The target was a TNT antitoxin family protein from Mycobacteriaceae.

Target sequence: MSKPPTLSADVTGWARTAHYVTLIADDGDIQLRSETGTPTGYYIRRRGSDRLELTQTDDGDTEQPLLFVADIEVLERYLIGLFVL

Starting binder: SIIESYLSVVEEIYDELKSLAKKKDYKKILELLKEYKGDNGEVPKLGGKLPVLAKAIKALENSKDEKEKEKIVNKLVSQFAIMRKKLKAPRNQ

The predicted pose of the binder on its target:
């Protein structure tokens, strides 16, 4: 039995300071969507049994991979940096 | 918290970056950025592919003269000041 990946409240709150809301699909995929009209969005997906993928889209177009890691903490630190500016 | 841990690293870099910028020691600035970008090992200090560090490293490596390097470093110092301020701010409604 494996746990689905989830973002901590610290990180989802951090994304909110950059005006990104966190949406969770029924299958557990996570979307970070701008609420200010910026075209950039992000998806987080479990890939295989033990990997997480972060992708970026602009204007809802083809996703570009940004990060492919096993450790949720590495993903979370990346997100902190992504939204800090 | 993970935010406080991240802030601690940002403060460490900010302090050293300001000192090196006053000295115009661009070689050591580049070394500093590469150290904290975190491509070494499995757990980078700032999460690895941090765009602000990667962009600054690429810009410094491609810069042609000291005036261009100074502009890059001044922007980077400003970016770290903003990062530090935002990471320290209390949550507002």
């Amino acid at each position: 039995m494996s746990k689905p990946p989830t973002l901590s409240a610290d990180v989802t709150g951090w994304a909110r300071t950059a005006h990104y809301v966190t949406l969770i699909a029924d299958d557990g995929d996570i979307q970070l969507r701008s609420e200010t009209g910026t075209p950039t969005g992000y998806y987080i997906r479990r890939r295989g049994s033990d990997r997480l993928e972060l992708t970026q889209t602009d204007d809802g177009d083809t996703e570009q991979p940004l990060l492919f890691v096993a450790d949720i903490e590495v993903l979370e630190r990346y997100l902190i940096g992504l939204f800090v500016l | 918290s993970i935010i406080e841990s991240y802030l601690s690293v940002v403060e460490e870099i900010y302090d050293e970056l300001k000192s090196l910028a006053k000295k115009k020691d661009y070689k050591k600035i580049l070394e500093l950025l590469k150290e904290y970008k975190g491509d070494n090992g499995e757990v980078p200090k700032l999460g690895g592919k941090l765009p602000v560090l990667a962009k600054a490293i690429k810009a410094l490596e491609n810069s042609k003269d000291e005036k261009e390097k100074e502009k890059i470093v001044n922007k980077l110092v400003s970016q770290f000041a903003i990062m530090r301020k935002k990471l320290k701010a209390p949550r507002n409604q």

All structures and binding changes here were predicted by a computational model, not measured.

## Candidate 1

K49Q+K86L+L87A+R91M brought a large decline in predicted affinity from the starting design, the first reference. No reliable binding arrangement emerged. In the reference, binder Lys49 had rested on target Tyr78, while binder Lys86, Leu87 and Arg91 in helix 4 all met target Trp14. Disturbing so much of the cover around that large ring was a plausible cause.

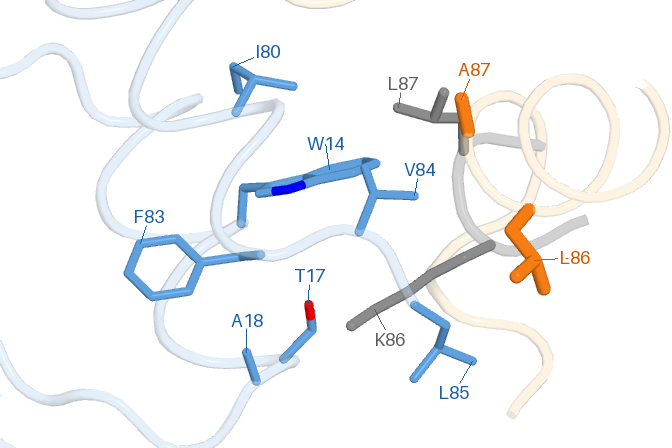
K86L+L87A near target Trp14, Thr17, Phe83 and Val84, with old side chains gray, new ones orange and target residues blue. Only one of the repeated predictions is pictured each time, with dashes for its possible hydrogen bonds; only those that persist from model to model count as bonds in the text.

## Candidate 2

The variant Y6F+P51Q+V52A+Q79N showed a predicted affinity loss. Binder Phe6 kept the tyrosine's contacts with target Ile80 and Gly81 and added Arg77, but the shorter binder residues Ala52 and Asn79 no longer reached target Leu85. Thinner packing around that leucine may have outweighed new hydrogen bonds elsewhere.

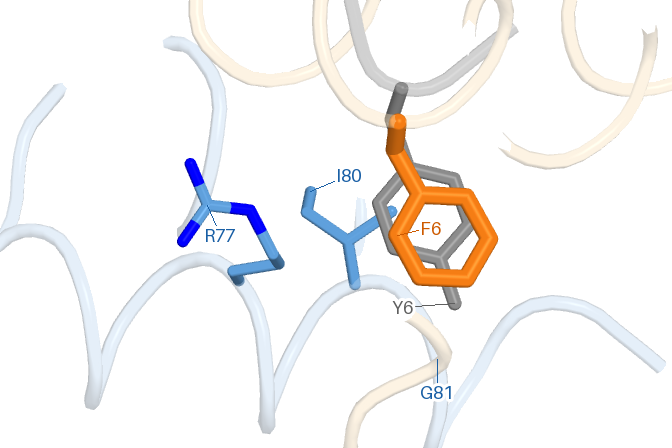
Y6F beside target Arg77, Ile80 and Gly81.

## Candidate 3

As a result of V9F+L46G+K85E+P90F, predicted affinity increased, and this candidate became the reference. Binder Pro90 had made no lasting contact, whereas Phe90 lay against target Asp10, Gly13, Trp14 and Thr17. Glycine's lack of a side chain probably left room for the ring to settle beside the tryptophan, making this the likeliest contributor. Binder Phe9 and Gly46 only grazed target Arg77, and binder Glu85 stayed clear of the target.

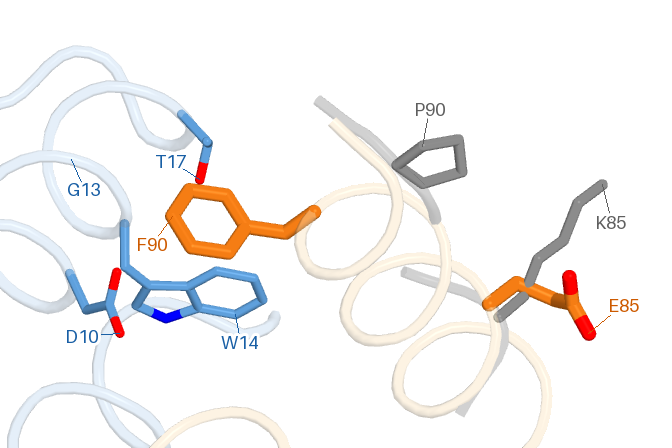
P90F+K85E with target Asp10, Gly13, Trp14 and Thr17, the old binder laid onto the new pose.

## Candidate 4

I2L+K34E+K49A+L50E gave a large improvement in predicted affinity and was carried forward. At the start of binder helix 3, Lys49 had leaned on target Tyr78; Ala49 instead sat against target Gly81 and formed a backbone hydrogen bond with it. The preceding binder loop also engaged: Val43 met target Leu67, and the backbones of binder Lys45 and Gly48 bonded to target Arg77 and Tyr78, respectively. A smaller residue 49 may have let the chains draw together.

Binder Leu2 kept target Glu76 but exchanged Arg77 and Ile80 for Glu73. Neither new glutamate made steady contact.

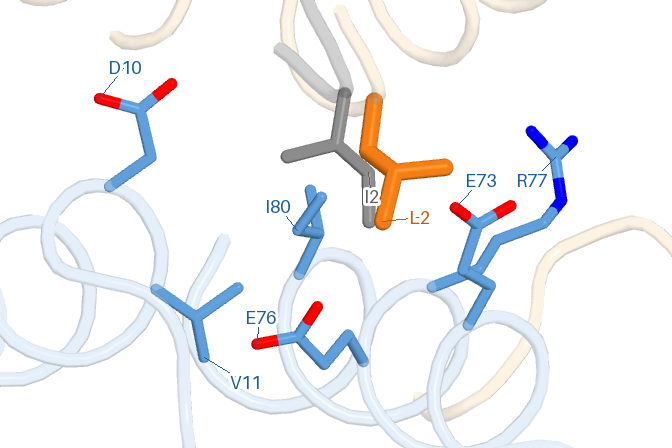
I2L near target Glu73, Glu76, Arg77 and Ile80.

## Candidate 5

For Y6F+L87M, the prediction was an affinity loss. Binder Met87 covered target Trp14 and Val84 as leucine had, but binder Phe6, lacking the hydroxyl, no longer reached Val84. Binder Phe90 also slipped off target Asp10. Either the smaller aromatic or the more flexible methionine could have loosened the fit.

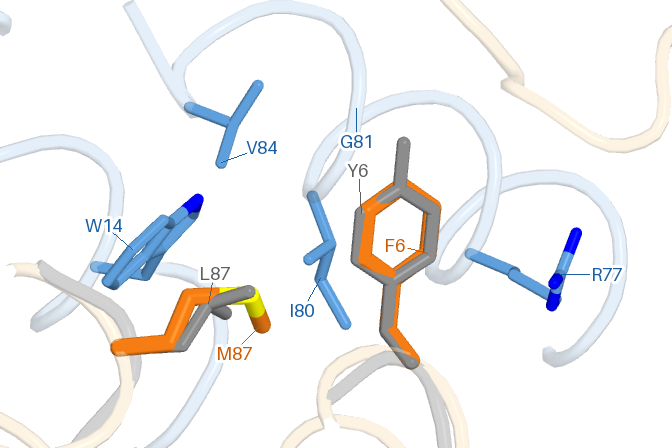
Y6F+L87M among target Trp14, Arg77, Ile80, Gly81 and Val84.

## Candidate 6

With K37L+G48A+I82E+F90K, predicted affinity decreased sharply. Binder Lys90 retained only target Trp14 from the patch that phenylalanine had covered, and binder Ala48 lost the glycine's backbone bond to target Tyr78. The whole binder shifted, perhaps because two separate anchors had weakened. Binder Glu82 still touched target Leu85, and binder Leu37 lay outside the interface.

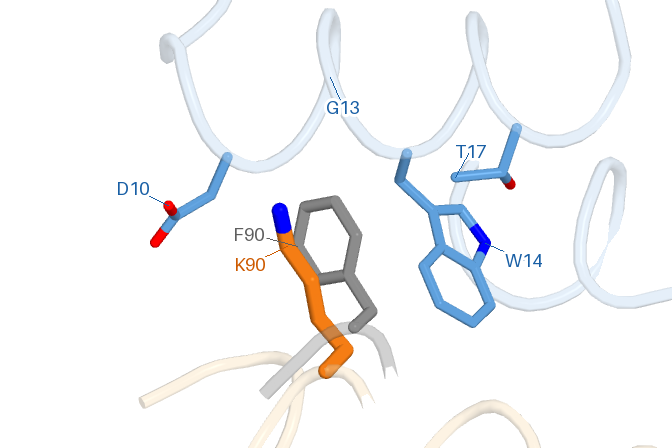
F90K beside target Asp10, Gly13, Trp14 and Thr17.

## Candidate 7

A49S+K69V produced no real departure from the reference in predicted affinity and was not kept. Binder Ser49 preserved both the packing and the backbone bond with target Gly81, suggesting that another small side chain fitted there. Binder position 69 made no lasting contact in either form.

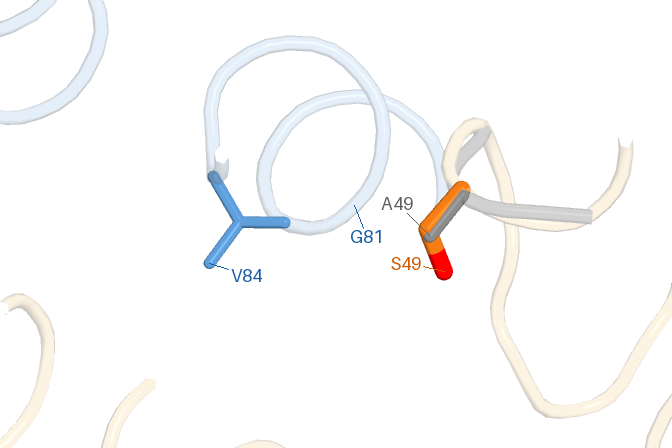
A49S next to target Gly81 and Val84.

## Candidate 8

The variant S5D+G46A showed a predicted affinity gain and became the reference. The changed residues explained little directly: binder Asp5 lost the serine's faint touch on target Arg77, and binder Ala46 only brushed target Arg77 and Gly81. However, binder Glu42 gained a salt bridge with target Arg51. Alanine, being less flexible than glycine, may have steadied the loop carrying that glutamate.

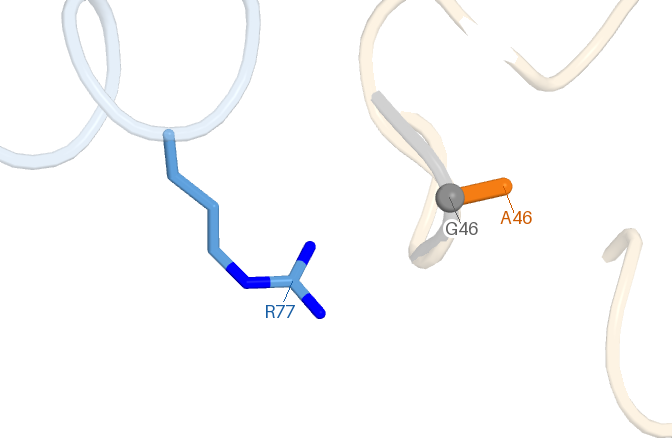
G46A near target Arg77.

## Candidate 9

As a result of A49K+F90P, predicted affinity fell steeply. Both positions reverted to their starting residues, and both lost their hold: binder 49 on target Gly81, and binder 90 on the patch around target Trp14. The binder moved and its salt bridge to target Arg51 broke. This supported the importance of the pair without separating their contributions.

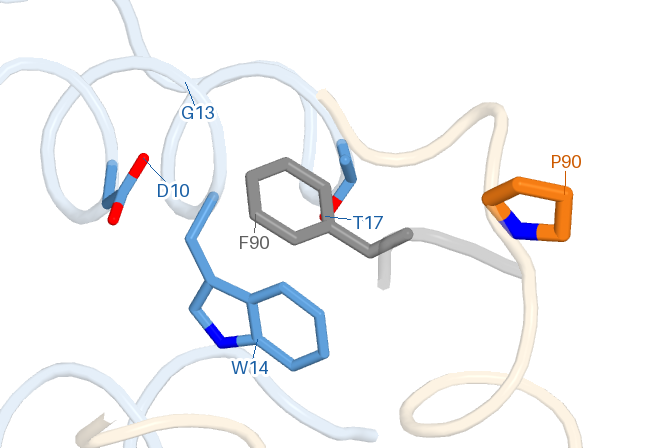
F90P beside target Asp10, Gly13, Trp14 and Thr17.

## Candidate 10

I3M+Y6F+Q79N+M83N led to a large decline in predicted affinity. Binder Met3 added target Asp10 and binder Phe6 kept the existing contacts, but helix 4 fared badly. There, Asn79 lost target Leu85, while Asn83 bonded to that leucine's backbone but gave up target Val84, as did binder Leu87. Short polar side chains seemed poor cover for this hydrophobic pair.

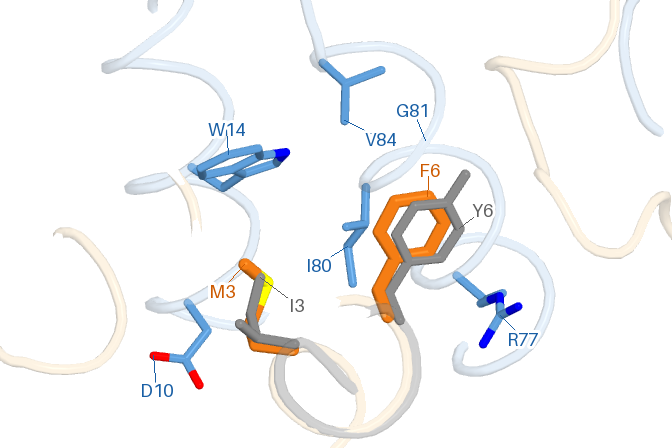
Y6F+I3M among target Asp10, Trp14, Arg77, Ile80 and Gly81.

## Candidate 11

The variant I3W+K45T+G47M+F90N showed a large predicted affinity loss. Binder Trp3 reached further, to target Asp10 and Val11, and binder Met47 packed against target Arg77. Yet binder Asn90 held only target Trp14, and the loop lost its backbone bonds to target Arg77 and Tyr78. Added bulk apparently could not make up for those losses.

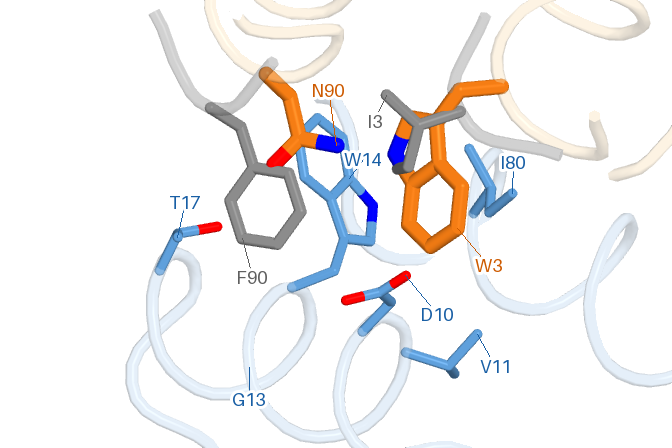
I3W+F90N around target Asp10, Val11, Gly13, Trp14, Thr17 and Ile80.

## Candidate 12

With A49D+F90I, predicted affinity dropped sharply. The model could not place the binder with confidence, so any explanation was tentative. Binder Asp49 would have brought a charge close to the backbone of target Gly81, and the branched binder Ile90 offered no flat ring to lay beside target Trp14.

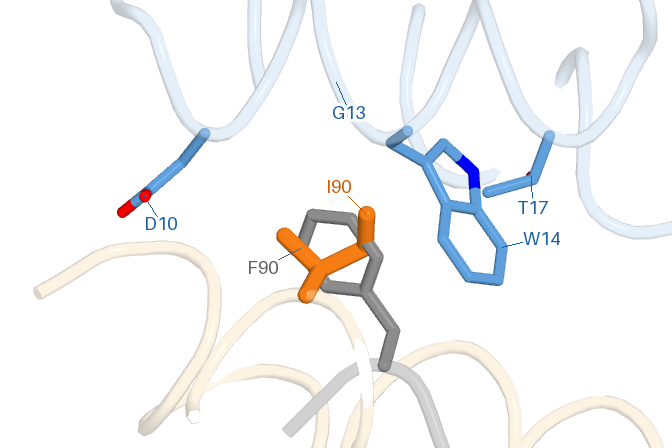
F90I with target Asp10, Gly13, Trp14 and Thr17.

## Candidate 13

For K45R+G47P, the prediction was a large decline in affinity. Binder Pro47 pressed on target Arg77 and Tyr78, which glycine had only skimmed, but the backbone bonds from binder positions 45, 48 and 49 all disappeared. Since arginine kept the lysine's charge, proline's restriction of the loop's shape was the likelier cause.

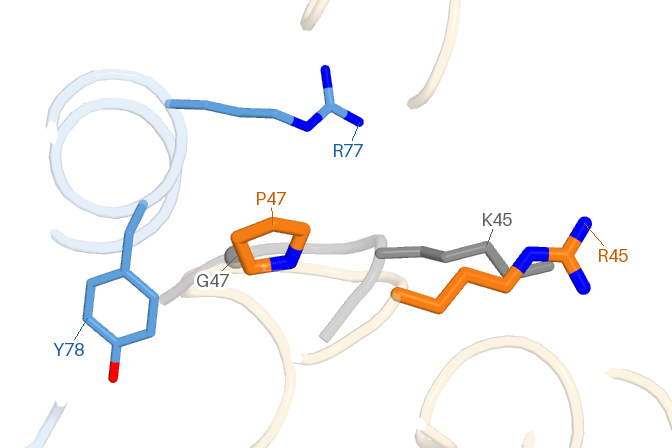
G47P+K45R beside target Arg77 and Tyr78.

## Candidate 14

The variant L2I+G47A showed a predicted affinity loss. Binder Ile2 regained target Arg77 and Ile80, and binder Ala47 also met Arg77. Nevertheless, binder Gly48 and Ala49 lost their backbone bonds to target Tyr78 and Gly81. As with methionine and proline, a side chain at 47 coincided with a less well bonded loop, suggesting a need for glycine's backbone freedom.

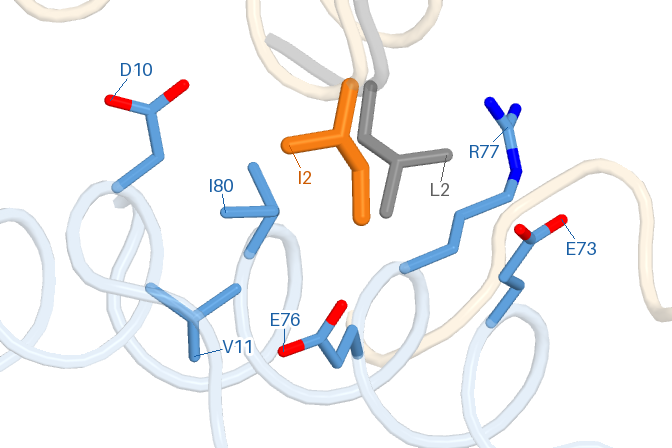
L2I near target Glu76, Arg77 and Ile80.

## Candidate 15

As a result of F9D+P44A+E50F+I82E, predicted affinity decreased. Binder Asp9 formed a salt bridge with target Arg77, binder Phe50 grazed that arginine, and binder Glu82 stayed on target Leu85. But replacing binder Pro44 removed its packing on target Tyr78, and the loop's backbone bonds to both Arg77 and Tyr78 vanished. The new charge pair apparently did not compensate.

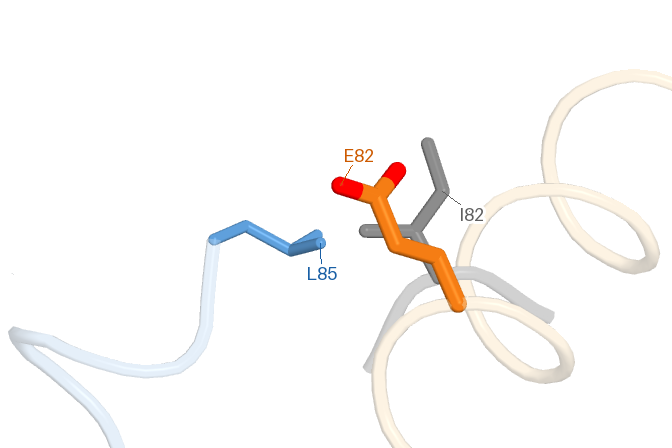
I82E beside target Leu85.

## Candidate 16

E35S+G48P+V52I+F90K brought a large decline in predicted affinity. No dependable model of the complex was obtained. Proline lacks a backbone NH and restricts the chain, so binder Pro48 may have disrupted the pairing with target Tyr78, while binder Lys90 again removed the ring beside target Trp14. The effects of the other changes could not be distinguished.

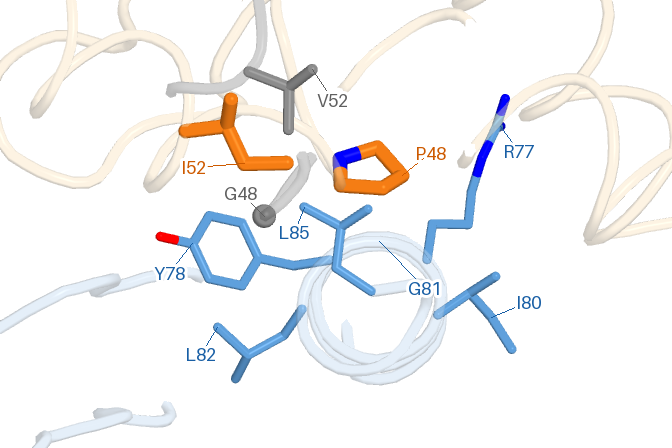
G48P+V52I near target Tyr78, Gly81, Leu82 and Leu85.

## Candidate 17

The variant I3V+P44G+K45A+I82L showed a predicted affinity loss. The shorter binder Val3 lost target Trp14 and scarcely reached Ile80, and binder Leu82 only brushed target Leu85. Binder Gly44 and Ala45 let go of target Tyr78 and Arg77, and the loop's contacts with target Arg51 and Leu67 also went. The cost was probably spread across these sites.

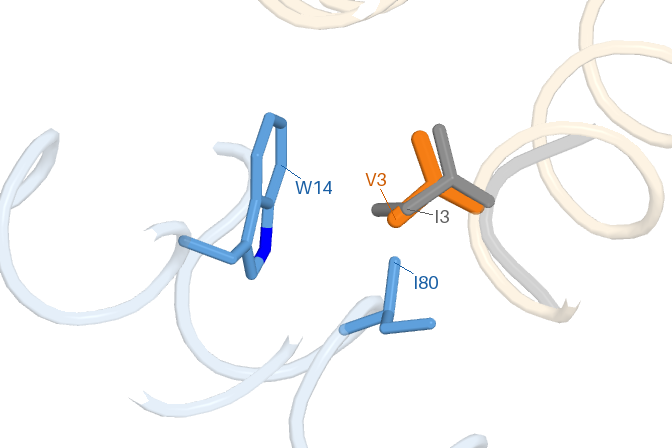
I3V beside target Trp14 and Ile80.

## The best design and what the predictions favored

Candidate 8, which also carried the changes from candidates 3 and 4, was the best overall. Its predicted affinity was far above that of the start, and its interface was modelled with confidence.

Final binder: SLIEDYLSFVEEIYDELKSLAKKKDYKKILELLEEYKGDNGEVPKAGGAEPVLAKAIKALENSKDEKEKEKIVNKLVSQFAIMREKLKAFRNQ

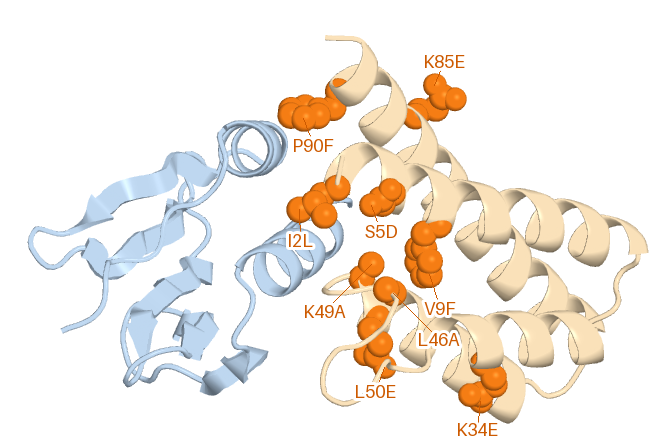
The final complex, with the target pale blue, the binder pale orange and side chains that differ from the start shown as orange spheres.

Changes always came in groups, so preferences at single positions remained inferences. Around target Trp14, the predictions favored an aromatic ring at binder 90, supported by hydrophobic Ile3 and Leu87 and by Lys86, which hydrogen-bonded to target Thr17 and the Phe83 backbone. Every candidate that replaced binder Phe90 fared far worse.

Along target Arg77, Tyr78 and Gly81, they favored close backbone pairing, with binder Pro44 and Lys45 retained, glycines at 47 and 48, and a small alanine or serine at 49. The same loop placed binder Val43 on target Leu67 and Val74, and binder Glu42 opposite target Arg51. Binder Tyr6 covered target Ile80 and Gly81, and no candidate with phenylalanine there improved. Target Val84 and Leu85 were best served by side chains with enough reach and nonpolar surface, supplied between them by binder Val52, Gln79, Ile82 and Met83.

The predictions argued against losing the ring at binder 90, putting a charge at 49, replacing the glycines at 47 and 48, or shortening the side chains around target Leu85. Extra side-chain contacts did not pay when they came at the expense of the loop's backbone hydrogen bonds.